The target is a twin-arginine translocation signal domain-containing protein from Gemmatimonadota.

Target sequence: MPIPSLSRRRFVATCAATLGAGLLPRAGRAAPSPHPTPRPGITGAKVLTHEQLADSPKLVPLFDGVRAIPQIVDGIRCNCGCASMTGYYSLLSCFEGDAMARACPICQGQARLVTRLHKEGKTLDEIRVAVDAQFG

Starting nanobody, numbered sequentially along the chain: QVQLQESGGGLVQAGGSLRLSCAASGITISDNQVAWYRQTPGKQRERIAIIFPGDTTYYVDSVKGRFTISRDDAKNTMYLQMNSLIPEDTAVYYCNLMDIEGRRPEHFWGRGTQVTVSS

The predicted pose of the binder on its target:
Amino acid sequence: MPIPSLSRRRFVATCAATLGAGLLPRAGRAAPSPHPTPRPGITGAKVLTHEQLADSPKLVPLFDGVRAIPQIVDGIRCNCGCASMTGYYSLLSCFEGDAMARACPICQGQARLVTRLHKEGKTLDEIRVAVDAQFG
Amino acid sequence: QVQLQESGGGLVQAGGSLRLSCAASGITISDNQVAWYRQTPGKQRERIAIIFPGDTTYYVDSVKGRFTISRDDAKNTMYLQMNSLIPEDTAVYYCNLMDIEGRRPEHFWGRGTQVTVSS
Repeated sequence: MPIPSLSRRRFVATCAATLGAGLLPRAGRAAPSPHPTPRPGITGAKVLTHEQLADSPKLVPLFDGVRAIPQIVDGIRCNCGCASMTGYYSLLSCFEGDAMARACPICQGQARLVTRLHKEGKTLDEIRVAVDAQFG
Repeated sequence: QVQLQESGGGLVQAGGSLRLSCAASGITISDNQVAWYRQTPGKQRERIAIIFPGDTTYYVDSVKGRFTISRDDAKNTMYLQMNSLIPEDTAVYYCNLMDIEGRRPEHFWGRGTQVTVSS
């Protein structure tokens, strides 16, 4: 969770046990939220179709890839800040409805990584590690 | 080095309008993802509007049709036009810039501006 301007004055309190109040020099950067648990029964049915992507035909393969593995994509936190928007659950949410992934390079990059690693046989946990390393 | 400075908050009657501004220095808004968040006491900060390079915008349902995010690249400034305000819009509003270069996101925040909508 991002903490604005609470920086120097409040950090004296937040590194509480060790008096490491100023030990975290990354002002304004909060630790990422945990990856969401894939919802039981999740499908790709709401992922935009190629007809809905007529204005963005180069993205169709990426959306198709996401649609094919909703149980994996629904287990990935989107690092572009989508988790702070009402109605967004996971990276999968960025590919549904208004489909922020049409414009968001972070959503697109995460999905390319996730779909590639899944094709290579990686588990969800291995994919999460890779997402955190590259995007987290 | 990077600084974001909000302005334009205040007290407004329900049904009224406000325009928030956020001036950026040390970083270029046109190359980056920029957004407005809001926070009420006791709740998590919520991103309510975002604009991407190329000017595509997205909004949460509670503000769609009432709020408009925009930017002026020449002034390195982003805006939130807030119309048809209701008391539920009362919050501290923060501008946010996400540096997407290098593919590891880093957020920069303004210090926030209070908006209070009276019934």

All structures and binding outcomes described here are computed, and none has been measured.

The first mutant combines Tyr59Trp in CDR2 with Arg104Thr in CDR3. In the parent, the best design so far, Tyr59 grazes target Met85 and Arg104 hydrogen-bonds to the backbone of target Ala133. The pair is computed to be neutral and is not retained. Trp59 stays at the edge of Met85, while Thr104 only brushes target Gly136, suggesting that the arginine's hydrogen bond is dispensable.

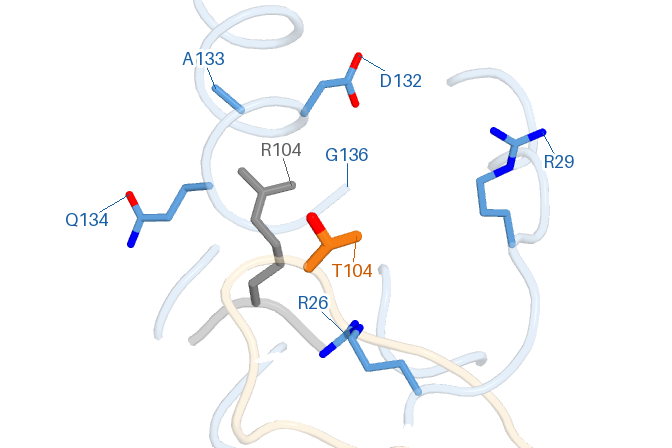
Arg104Thr near target Ala133, Gln134 and Gly136, with the old side chain gray, the new one orange and target residues blue. Only one of the repeated predictions is pictured each time, with dashes for its possible hydrogen bonds; some don't hold up in repeat predictions, and the text doesn't count them.

Tyr58Gln replaces a CDR2 ring that lies against target Asp98, Ala99 and Met100 and hydrogen-bonds to the Ala99 backbone. The calculation strongly disfavors it, and no reliable binding arrangement emerges. Glutamine can form hydrogen bonds, but probably cannot replace the ring's broad nonpolar face.

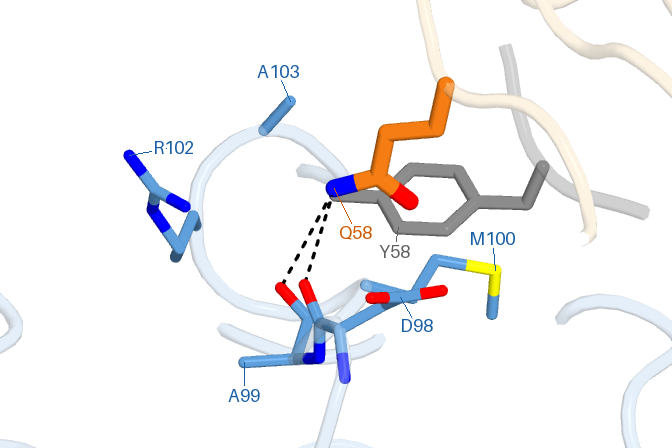
Tyr58Gln beside target Asp98, Ala99 and Met100.

Tyr58Arg alters the same ring, together with Arg103Leu at a CDR3 residue in marginal contact with target Gln134. This mutant is a much poorer predicted binder and cannot be placed with confidence. Losing the ring is a plausible cause, even with an acidic target residue nearby for arginine to pair with, but the two substitutions cannot be separated.

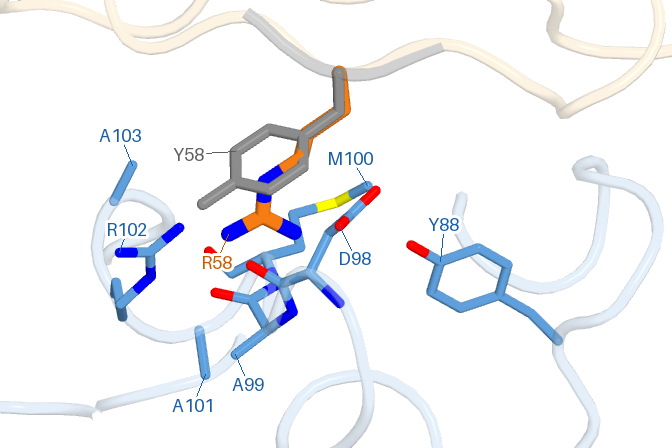
Tyr58Arg overlaid on the parent's pose, near target Asp98, Ala99 and Met100.

Phe52Ala shortens a CDR2 side chain that rests on target Met100, Ala103 and Cys104. It is computed to be highly unfavorable, leaving the binding mode uncertain. A methyl group would presumably leave most of this hydrophobic patch uncovered.

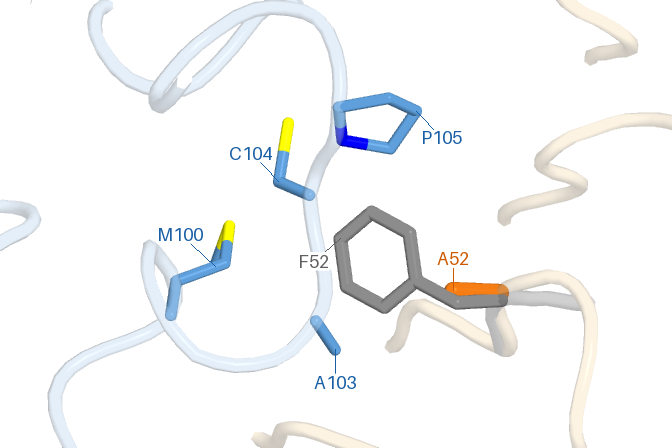
Phe52Ala overlaid on the parent's pose, near target Met100, Ala103 and Cys104.

Tyr58Phe removes the hydroxyl from the ring that contacts target Asp98, Ala99 and Met100. The calculation favors this mutant, which becomes the parent. Phe58 gives up the hydrogen bond to Ala99 but still lies against the same residues and also reaches target Ala103. The ring thus appears to matter more than its hydroxyl, whose hydrogen bond may not repay the cost of shedding water.

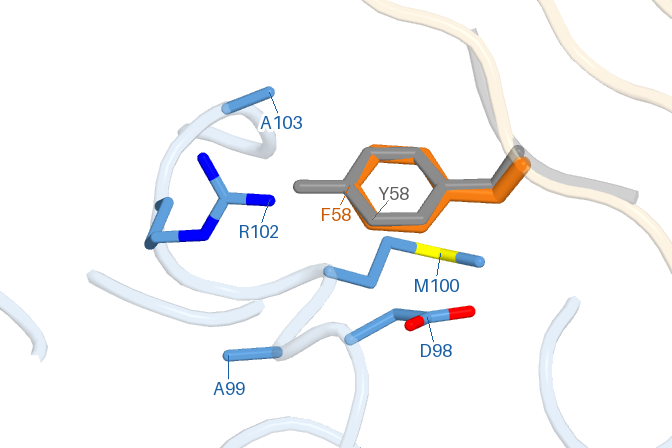
Tyr58Phe beside target Asp98, Ala99, Met100 and Ala103.

Phe52Leu puts an aliphatic side chain in place of the ring over target Met100, Ala103 and Cys104. The result is a far poorer predicted binder, with no well-defined placement. Since leucine is also hydrophobic, the site probably depends on the size or flatness of phenylalanine.

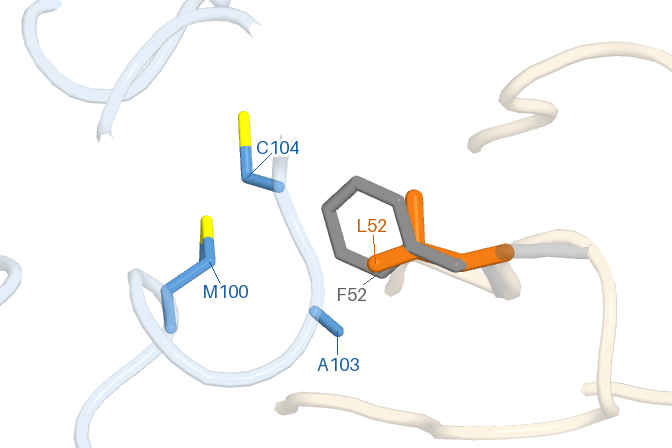
Phe52Leu overlaid on the parent's pose, near target Met100, Ala103 and Cys104.

Met98Trp enlarges a CDR3 residue that touches Cys80 in a target loop. It is heavily disfavored by the calculation, which finds no dependable complex. A rigid indole may be too bulky for a space that accommodates flexible methionine.

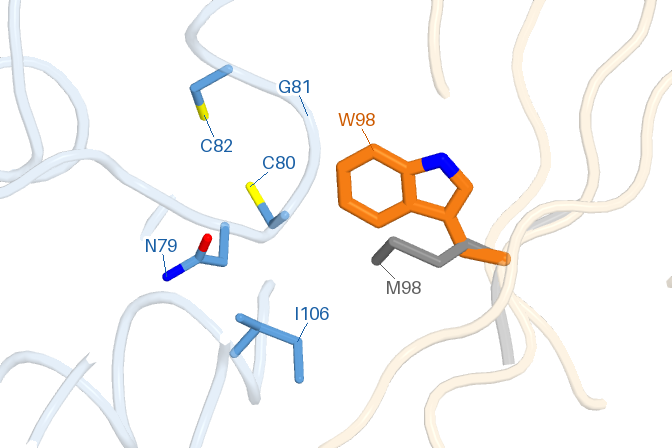
Met98Trp overlaid on the parent's pose, near target Asn79, Cys80, Gly81 and Ile106.

Gly102Asn adds a side chain at a CDR3 position with no persistent target contact. Predicted binding is essentially unchanged, and the parent stays. Asn102 does not engage the target either, and a new contact between binder Phe52 and target Pro105 brings no evident benefit.

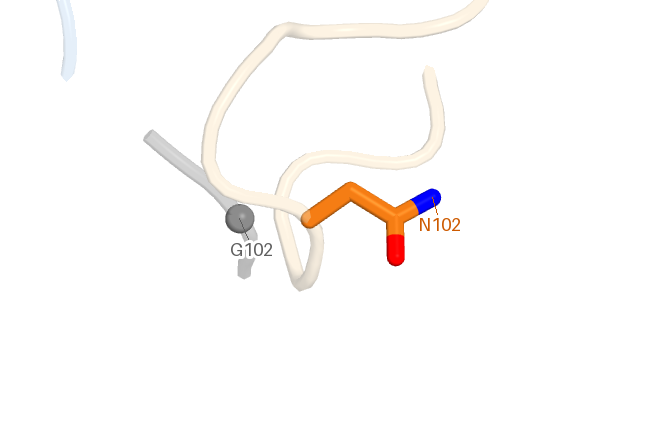
Gly102Asn, with no target residue close enough to be drawn.

Phe52Ile offers a β-branched side chain where the ring meets target Met100, Ala103 and Cys104. This is computed to be very unfavorable, and the model settles on no convincing orientation. Taken with alanine and leucine, it suggests that smaller aliphatic groups cannot reproduce the ring's fit.

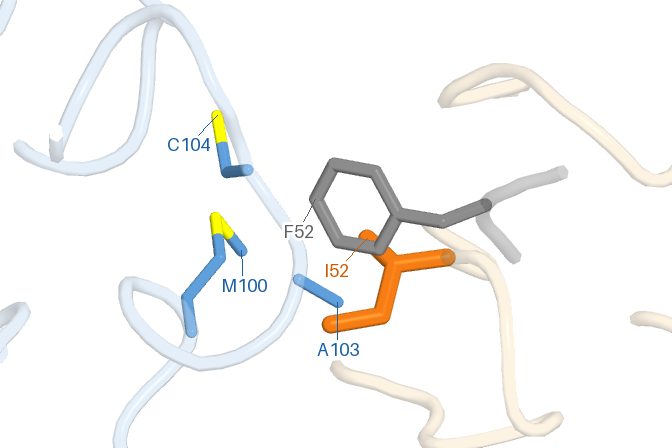
Phe52Ile beside target Met100, Ala103 and Cys104.

Met98Ile changes the CDR3 residue adjoining target Cys80. The mutant is a better predicted binder and is adopted as the parent. Ile98 touches both Cys80 and target Ile106, while binder Arg104 loses its hydrogen bond to target Ala133. A compact hydrophobic group seems to suit this space, consistent with tryptophan being too large.

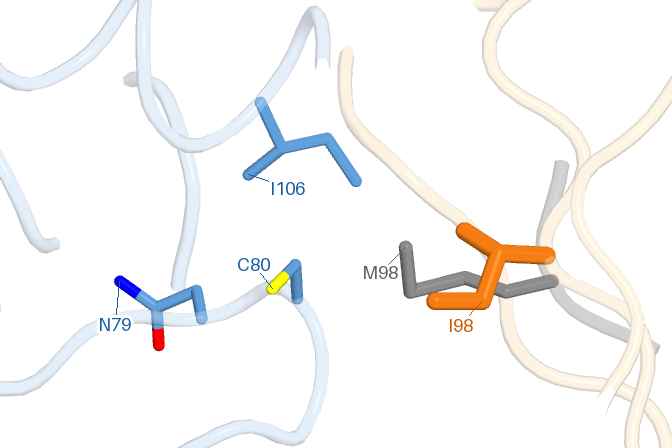
Met98Ile beside target Asn79, Cys80 and Ile106.

Phe58Leu exchanges the ring along target Asp98, Ala99 and Met100 for a branched chain. The calculation disfavors it by a wide margin. Leu58 holds only Met100, and the nanobody shifts. Arg104 regains its hydrogen bond, but framework residues Tyr37 and Arg47 no longer nestle against target Ser84, and binder Glu46 loses its hydrogen bond to target Thr86. The ring may therefore help seat the neighboring framework.

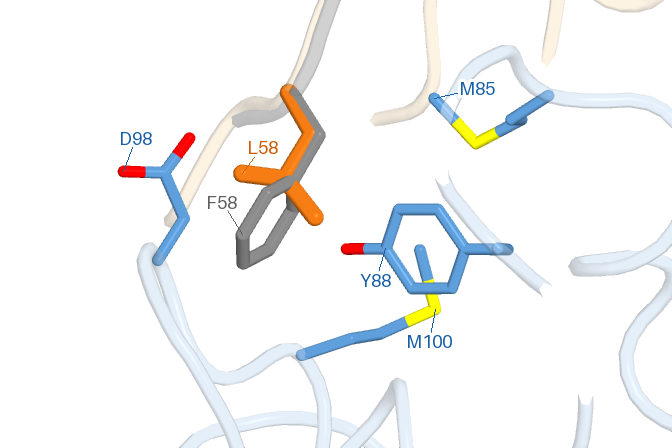
Phe58Leu near target Met85, Tyr88, Asp98 and Met100, with the parent overlaid on the new pose.

Phe58His places an imidazole on that same stretch of the target. It is a much poorer predicted binder. His58 contacts target Asp98 and Met100 but not Ala99. The nanobody also loses the close packing of Tyr37 and Arg47 against target Ser84, and the hydrogen bond from Gln33 to target Cys80. Aromaticity alone seems insufficient, as the predictions at this position point to a larger, less polar ring.

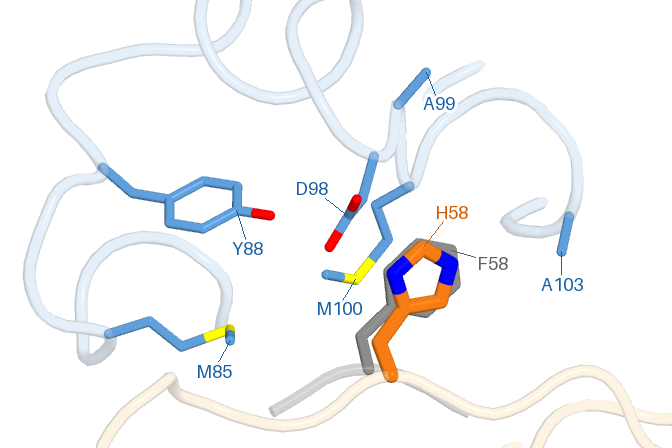
Phe58His beside target Asp98, Ala99, Met100 and Ala103.

Gln33Met in CDR1 is paired with Asp99Gln in CDR3. Binder Gln33 hydrogen-bonds to the backbone of target Cys80, whereas Asp99 has no lasting contact. The combination is computed to be favorable, and both substitutions pass into the parent. The nanobody repositions, with Met33 against target Cys104 and Ile106 and Gln99 making no stable contact. Binder Ile98 leaves target Cys80 and Ile106, and Arg104 recovers its hydrogen bond to target Ala133. Hydrophobic burial by Met33 is a plausible explanation, but removing the charge at position 99 could also contribute, and neither substitution is tested alone.

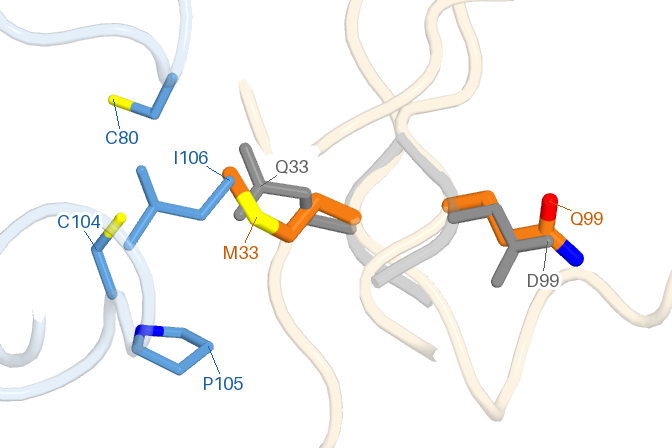
Gln33Met and Asp99Gln, shown with target Cys80, Cys104, Pro105 and Ile106.

Gly102Arg introduces a long, charged side chain at a CDR3 position that makes no regular contact with the target. The calculation is indifferent to it, and it is not carried forward. Like asparagine before it, the arginine finds no steady partner, probably because it faces solvent.

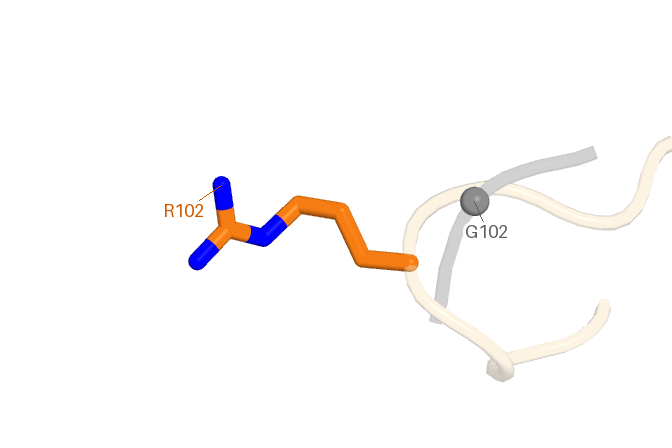
Gly102Arg, with no target residue near enough to be shown.

Glu101His and Glu106Arg replace two acidic CDR3 residues, neither of which consistently touches the target. Predicted binding stays about level, so the parent is kept. The new side chains also remain unengaged, suggesting that charge on this part of the loop matters little.

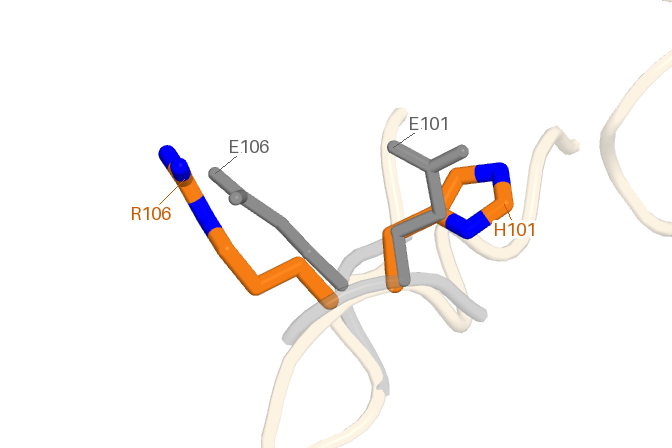
Glu106Arg and Glu101His, with no target residue within drawing range.

The best design overall carries Gln33Met, Tyr58Phe, Met98Ile and Asp99Gln. It is a far better predicted binder than the starting nanobody, and its interface is modelled with confidence.

Final sequence: QVQLQESGGGLVQAGGSLRLSCAASGITISDNMVAWYRQTPGKQRERIAIIFPGDTTFYVDSVKGRFTISRDDAKNTMYLQMNSLIPEDTAVYYCNLIQIEGRRPEHFWGRGTQVTVSS

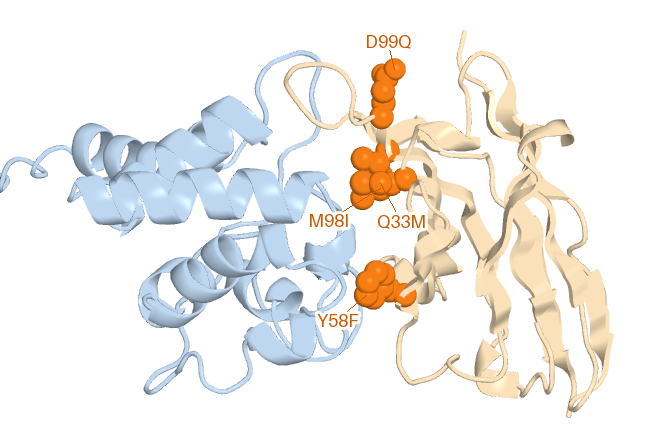
The final complex, with the target pale blue, the binder pale orange and side chains that differ from the start as orange spheres.

The predictions favor a binder that covers the target surface from Asp98 to Ile106 with well-fitted hydrophobic side chains. The clearest preference is for phenylalanine at binder positions 52 and 58, on target Met100, Ala103 and their neighbors. Methionine at binder position 33 extends this coverage to target Cys104 and Ile106, although its benefit is seen only alongside Gln99. Isoleucine is preferred at binder position 98, even though its direct contacts do not persist in the final model.

The rest of the modelled interface is never varied, so its preferences remain untested. Binder Tyr37, Glu46, Arg47 and Val60 hold the target segment from Cys80 to Thr86 through packing and hydrogen bonds, and Lys64 forms a salt bridge with target Asp98. Binder Thr56 meets target Ala103, Ile100 meets target Pro105 and Ile106, and binder Pro105 meets target Ile106 and Phe135.

The calculations argue against smaller aliphatic residues at binder position 52, leucine, glutamine or histidine at 58, and tryptophan at 98. The substitutions tried at binder positions 59, 101, 102, 104 and 106 make little difference. Predicted binding to this target appears to depend more on the shape of the nonpolar contacts than on keeping every hydrogen bond.